Student: The target is a thioredoxin family protein from Bacteroidota: MVAASSSLVLVDFGSRYCGACKKLIPVLDSLKANSAFTPKVISIEVYDNTNLAKELKVNVLPTLVLYKDGKEVWKKQGFSSTAQVIAQTELAKNGLAANNK

The starting nanobody is: QVQLQESGGGLVQPGGSLRLSCAASGDTFSIILMGWYRQSPGKQRELVATIDSDGNAVHVYSVKGRFTISRENAKNAWYLQMNSLKPEDTGVYYCHARLRSGGESWGQGTQVTVSS

Computed backbone of the complex, before any changes:
């Protein structure tokens, strides 16, 4: 099984015009500076990407989405703390969220 | 050139409702994104909601479930229905249009005051 080497991507759907989205900037910066945090972080400016937001069913800003191997495994509308993102990343790495047996 | 005219602001009690209207005139077929922004006292003007030409709407989280942006293509107008108003919603509300050229147009602003 290759799941332990899986690609994790955290996508921030926001806008430079959105006040609440700006509050996530230091959270994302802290995650990117943490050497133990392995997901790639991508920020999408929804103002310039309305078709992509529509296709991915993003209609609230900010929205964070965590993808594992290209599949959505977690989605959160509104603010997320550094701790919350780390916890969800650890669940995704281990498959434990999906194993809520 | 596109001109925008707002209406519907006012004073309302917490829990109340207001409906803001924006009427566009001039080169209105050039409008590709319509929106509402607000400026609270002591803060920068910030996005509230947008709606594109296909009717796809985006709202900021703080107004989710309370505010709804909509448009009326035949009238070159868009609206912000504001329900369950809170004192934190107090501010000057501006309608906004993004043009195909990359330019933009703004209304002059309408005051919304939520106070008991």
């Amino acid at each position: 099984m290759v799941a332990a080497s899986s690609s994790l991507v955290l996508v921030d759907f926001g806008s430079r015009y959105c006040g609440a989205c700006k509050k996530l900037i230091p959270v994302l910066d802290s995650l990117k500076a943490n050497s133990a945090f392995t997901p790639k972080v991508i920020s999408i400016e929804v103002y310039d990407n309305t078709n992509l937001a529509k296709e991915l069913k993003v209609n609230v800003l900010p929205t964070l989405v965590l993808y594992k191997d290209g599949k959505e495994v977690w989605k959160k509308q509104g603010f997320s703390s550094t701790a919350q993102v780390i916890a969800q990343t650890e669940l995704a790495k281990n498959g434990l969220a999906a194993n809520n047996k | 050139q596109v001109q925008l005219q707002e209406s519907g602001g006012g004073l309302v009690q917490p829990g109340g409702s207001l409906r803001l209207s924006c009427a566009a005139s001039g080169d209105t077929f050039s409008i590709i994104l319509m929106g509402w922004y607000r400026q609270s006292p002591g803060k920068q003007r910030e996005l509230v909601a947008t709606i594109d030409s296909d009717g796809n709407a985006v709202h900021v989280y703080s107004v989710k479930g309370r505010f709804t942006i909509s448009r009326e293509n035949a009238k070159n107008a868009w609206y912000l229905q504001m329900n369950s108003l809170k004192p934190e919603d107090t501010g000057v509300y501006y309608c906004h249009a993004r043009l195909r050229s990359g330019g933009e147009s703004w209304g002059q602003g309408t005051q919304v005051t939520v106070s008991s």

Where do they meet?

Tutor: The target site spans helix residues V46, Y47, T50, N51, A53 and K54, loop residues Y17, C18, V58 to L61 and G78, and strand residue Q77. The nanobody initially uses its framework and all three CDRs. Numbering is sequential along each chain. All structures and binding outcomes here are computational estimates, not measurements.

Student: Substitutions are in the binder, and the best design so far is the parent. What does the first step, R100L, do?

Tutor: Predicted binding is greatly reduced. Binder R100, in CDR3, has no stable target contact, yet the variant cannot be docked reliably. The contacts do not explain this.

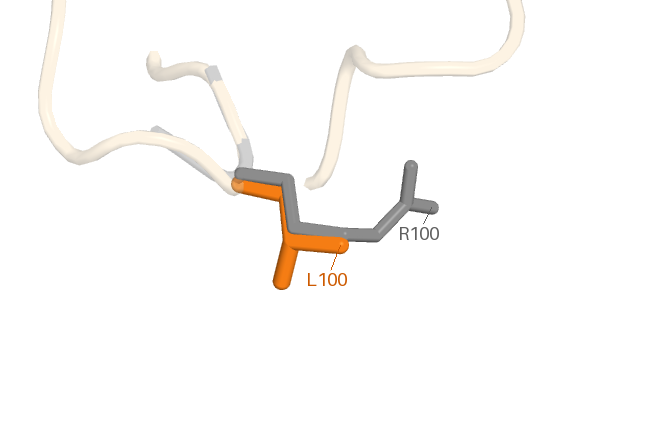
R100L on the parent's pose, with no target residue close enough to draw; close-ups show old side chains gray, new ones orange and target residues blue. These views use one predicted model apiece and draw its polar contacts as dashes; the discussion ignores those that don't recur across predictions.

Student: What about L33F+H96L+R98Y?

Tutor: This is predicted to be very damaging. Binder position 33 in CDR1 and positions 96 and 98 in CDR3 all lie against target Y47 in the parent. Changing them together leaves the binding mode uncertain, with no way to single out a cause.

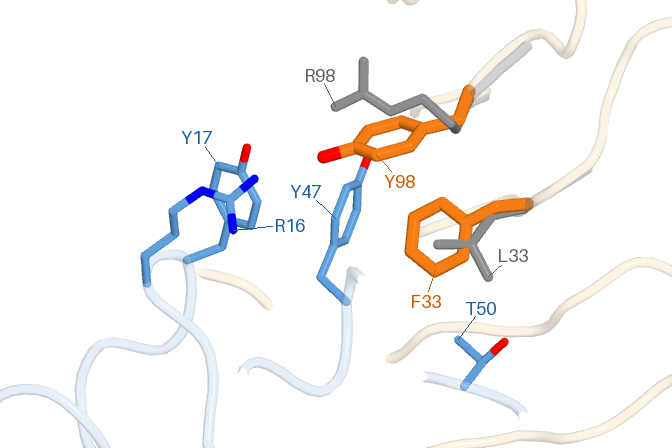
R98Y and L33F on the parent's pose, with target R16, Y17, Y47 and T50.

Student: And N56T+V58L+R98H?

Tutor: Predicted binding is essentially unchanged, so the parent stays. In CDR2, the new threonine still meets target K54, and the leucine reaches the same target N59 and L61 as valine. Target Y47 loses binder positions 96 and 98 but gains binder L47 and T50, perhaps an even trade.

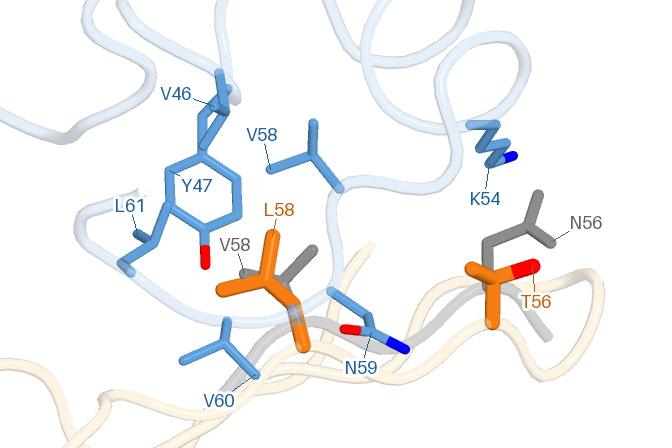
V58L and N56T, with target K54, N59 and L61.

Student: How does L33F+D52F+N56S fare?

Tutor: It is predicted to be advantageous and becomes the parent. Binder D52, in CDR2, only grazes target T50, whereas phenylalanine lies against both target Y47 and T50. Binder F33 keeps the contact with that tyrosine, and S56 the one with target K54. Binder T50 gains a hydrogen bond to target Y47, while H96 and R98 lose touch with it. Surrounding the tyrosine with rings plausibly helps, though no substitution is isolated.

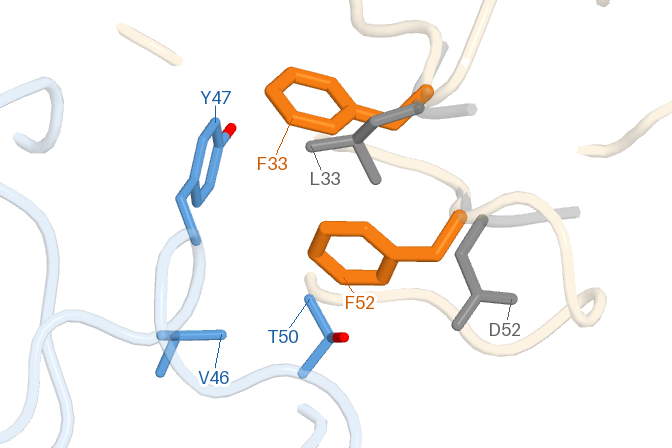
D52F and L33F, with target V46, Y47 and T50.

Student: What happens with F33L+F52L+D54Y?

Tutor: Predicted affinity is far lower, and no dependable complex emerges. Both rings beside target Y47 shrink to leucine, and binder D54, in CDR2, gives up the charge behind its salt bridge to target K54. Either loss could matter.

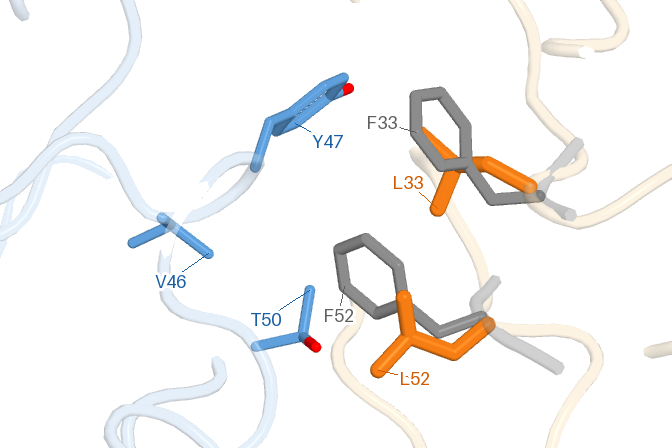
F52L and F33L on the parent's pose, with target V46, Y47 and T50.

Student: And T50K+H59S+R98Q?

Tutor: These are predicted to diminish binding sharply, leaving the placement unresolved. In the parent, binder T50 hydrogen-bonds to target Y47, H59 pairs its backbone with target N59 and L61, and R98 hydrogen-bonds to target Y17 near the like-charged target R16. A long, charged lysine may fit poorly where threonine sits, but the other changes could contribute.

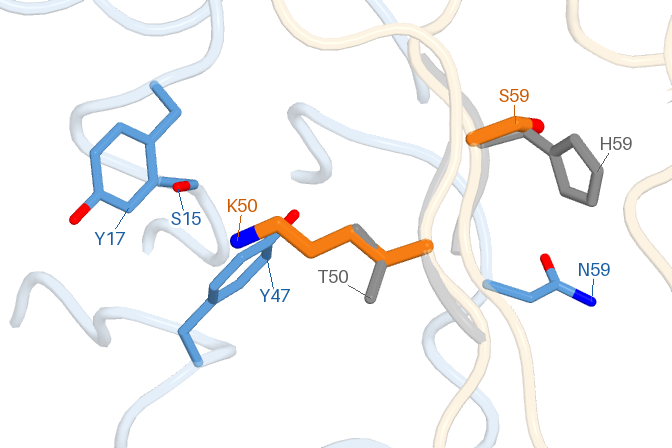
H59S and T50K on the parent's pose, with target Y17, Y47 and N59.

Student: What does A57Y+V58P give?

Tutor: Much weaker predicted binding, without a trustworthy pose. Binder A57 only brushes target N59, while binder V58 contacts target N59 and L61. Proline restricts the backbone and might distort the neighboring backbone pairing, although this step cannot separate its effect from the tyrosine's.

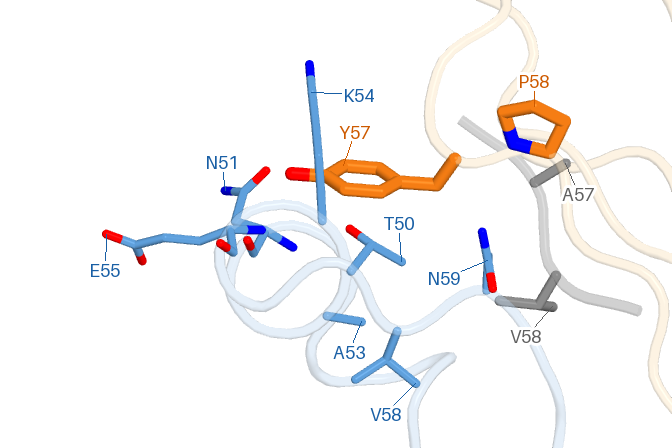
A57Y and V58P on the parent's pose, with target A53, K54, V58 and N59.

Student: What about D54K alone?

Tutor: Predicted binding is reduced. The aspartate's salt bridge to target K54 gives way to a hydrogen bond from the binder's backbone. Replacing an attractive charge pair with two nearby positive charges is the likely cost.

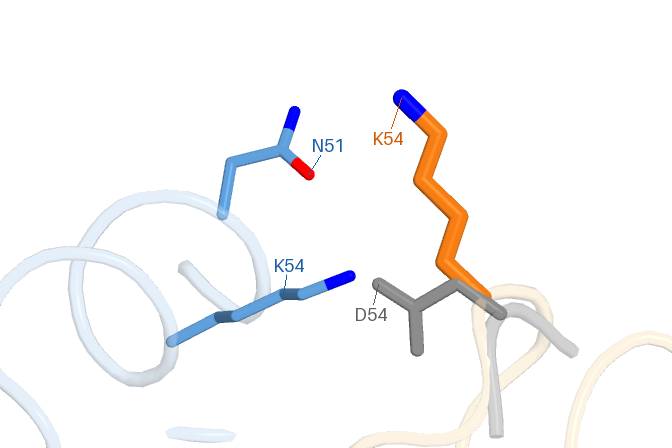
D54K, with target N51 and K54.

Student: And V58F alone?

Tutor: Predicted binding is stronger, making this the parent. Valine reaches target N59 and L61; phenylalanine keeps both and adds target V46, T50 and A53. The larger ring appears to fill a mostly nonpolar hollow between helix and loop. That seems to outweigh lost framework contacts, including binder L47's backbone hydrogen bond with target Y17.

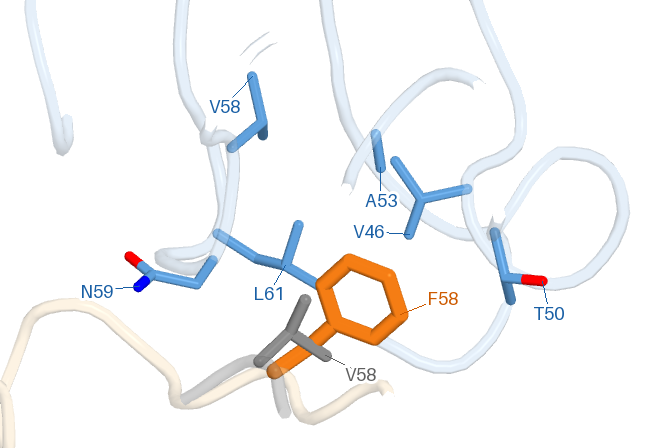
V58F, with target V46, T50, A53, V58, N59 and L61.

Student: Where does D54E+F58A lead?

Tutor: To far lower predicted affinity and an uncertain binding mode. Alanine's methyl group cannot span the space the ring fills, which is probably the larger problem. Glutamate keeps the charge, but its extra length might also disturb the hydrogen bond that binder D54 makes to target T50 in this parent.

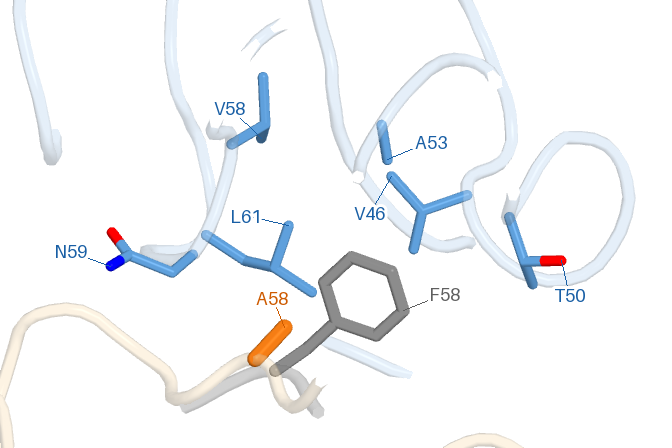
F58A, with target V46, T50, A53, N59 and L61.

Student: How about F52D+F58V+R98Y?

Tutor: The combination is predicted to be severely damaging, with no credible pose. It removes the ring against target Y47 and T50 along with the ring in the hollow. Binder R98 only skims target Y17 here, so the lost rings are the more obvious suspects.

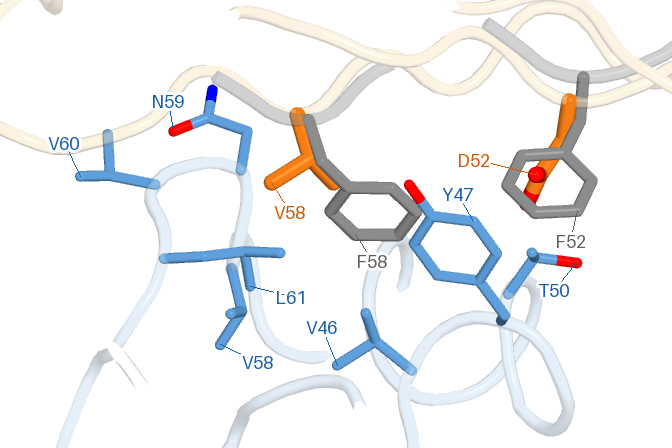
F58V and F52D on the parent's pose, with target V46, Y47, T50 and L61.

Student: What comes of I32Y+A57Y?

Tutor: The pair is predicted to boost binding and is carried forward. Binder I32, in CDR1, has no stable contact, and its replacement only brushes target Y47. Binder Y57 does more, resting against target N59 and making a backbone hydrogen bond to it, where alanine hardly reaches. Binder F58 trades target T50 for target V58. The contacts point to Y57, without isolating it, and suggest that proline was the trouble in A57Y+V58P.

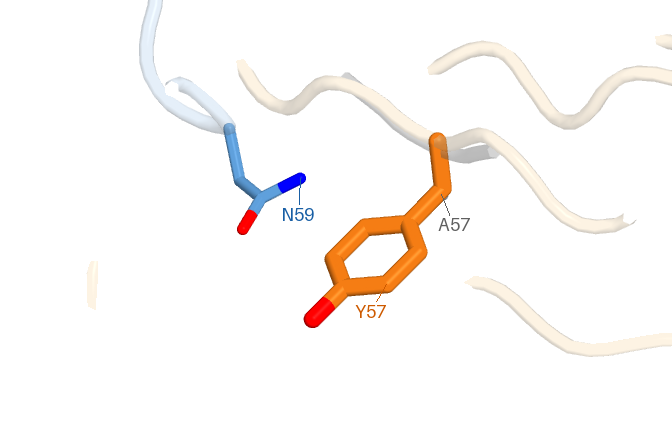
A57Y, with target N59.

Student: And D54Y+Y57K?

Tutor: Predicted binding is greatly reduced. Tyrosine at binder position 54 makes no lasting contact, so the hydrogen bond to target T50 goes, and lysine at 57 scarcely reaches target N59. Binder S56 also loses its contact with target T50. CDR2 appears to loosen its hold on both helix and loop.

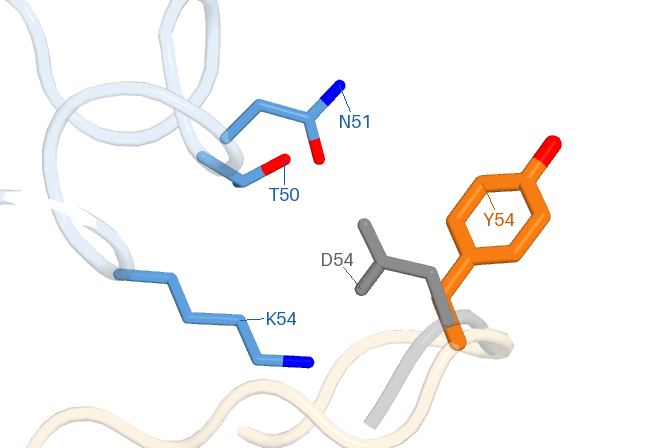
D54Y, with target T50, N51 and K54.

Student: What is the result of F52L+Y57N+R98H?

Tutor: Predicted affinity is lower. Binder L52 keeps target Y47 but loses target T50, and asparagine at 57 only grazes target N59. Binder H98 now meets target Y17, and Y32 gains hydrogen bonds to target D48 and the backbone of target Y47. These gains apparently fail to make up for the two missing rings.

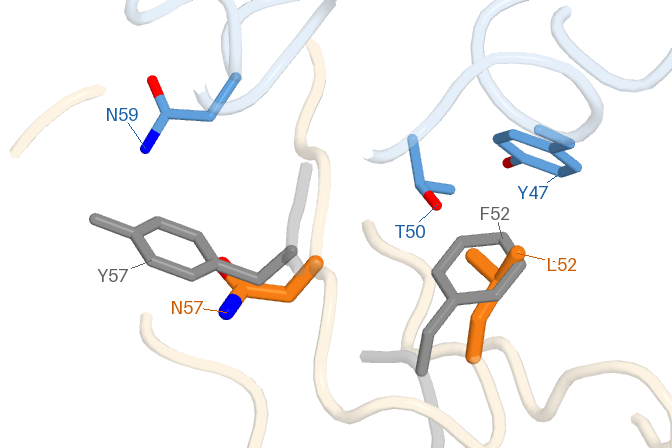
F52L and Y57N, with target Y47, T50 and N59.

Student: And F33M+F52M+H59L?

Tutor: Predicted binding is weaker, although all three positions keep their partners. Both methionines meet target Y47, the one at 52 also reaches target T50, and binder L59 preserves the backbone pairing with target N59 and L61. Elsewhere, binder F58 swaps target V58 for target Y47. The contacts offer no clear explanation; flexible methionines may simply fit less snugly than flat rings.

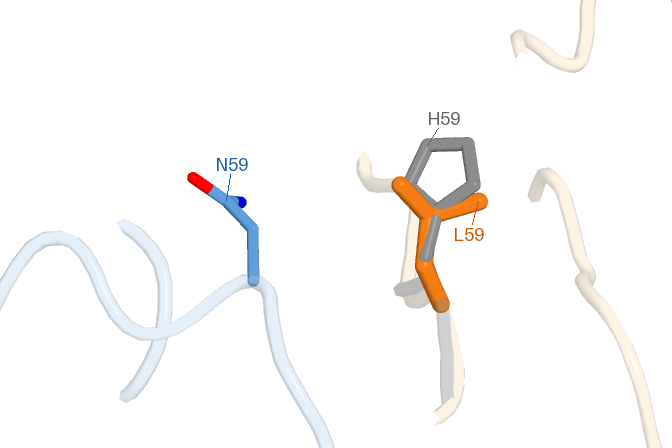
H59L, with target N59.

Student: What about T50K+F58I?

Tutor: These are predicted to diminish binding heavily, and the complex cannot be modelled convincingly. Lysine replaces the small hydroxyl-bearing side chain bonded to target Y47. Isoleucine is hydrophobic, but shorter than phenylalanine and branched near the backbone, so it may fill the hollow poorly. Either could be responsible.

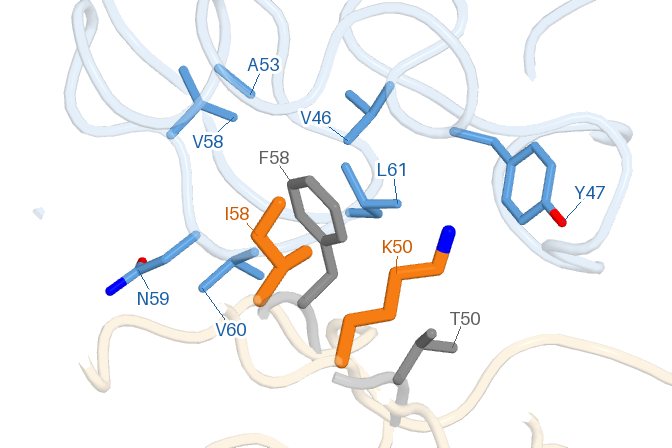
F58I and T50K, with target V46, Y47, A53, V58 and L61.

Student: And F52D+S56N+F58V?

Tutor: Predicted binding is far weaker, with no reliable placement. All three positions return to their starting residues, removing the rings at 52 and 58 and replacing the serine beside target T50. The starting design docks with these same residues, so their effect seems to depend on the surrounding sequence.

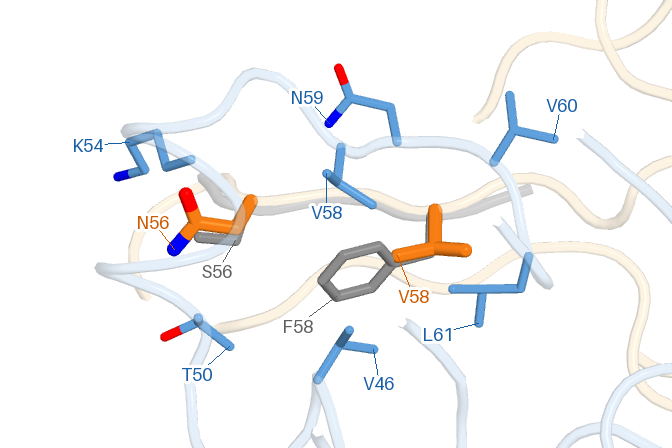
F58V and S56N on the parent's pose, with target V46, T50, K54 and L61.

Student: Which design comes out best overall?

Tutor: The one carrying I32Y+L33F+D52F+N56S+A57Y+V58F. Its predicted binding is much stronger than the starting design's, and its interface is modelled with confidence. Its sequence is: QVQLQESGGGLVQPGGSLRLSCAASGDTFSIYFMGWYRQSPGKQRELVATIFSDGSYFHVYSVKGRFTISRENAKNAWYLQMNSLKPEDTGVYYCHARLRSGGESWGQGTQVTVSS

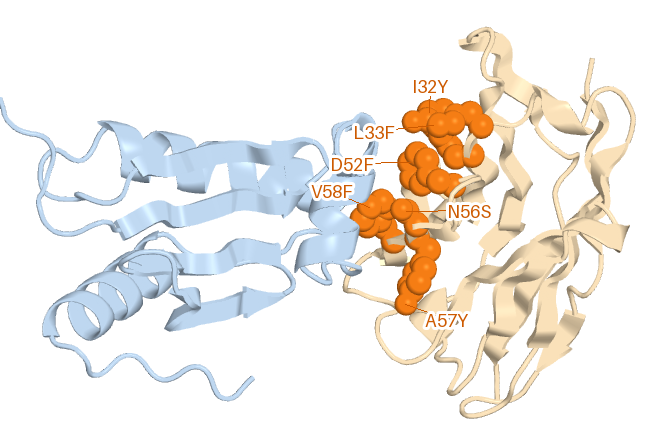
The final complex, with the target pale blue, the binder pale orange and side chains that differ from the start as orange spheres.

Student: So what does this target want from a binder?

Tutor: The predictions favor an aromatic-rich surface centered on CDR2. The clearest preference is phenylalanine at binder position 58, among target V46, A53, V58, N59 and L61. They also favor phenylalanines at 33 and 52 around target Y47 and tyrosine at 57 against target N59, though that evidence comes from combined substitutions. On the polar side, they favor keeping threonine at binder position 50, hydrogen-bonded to target Y47, and aspartate at 54, near target T50 and K54.

From start to finish, binder H59 and framework Y61 pair their backbones with the target loop at N59 and L61. Binder K64 hydrogen-bonds to target Q77, and binder L47 rests against target Y17. These framework positions are never varied, so their side-chain preferences remain unknown.

The predictions argue against lysine at binder position 54 and leucine at 100. Less directly, they disfavor lysine at 50, tyrosine at 54, proline or small side chains at 58, and trading the interface rings for smaller or more flexible residues.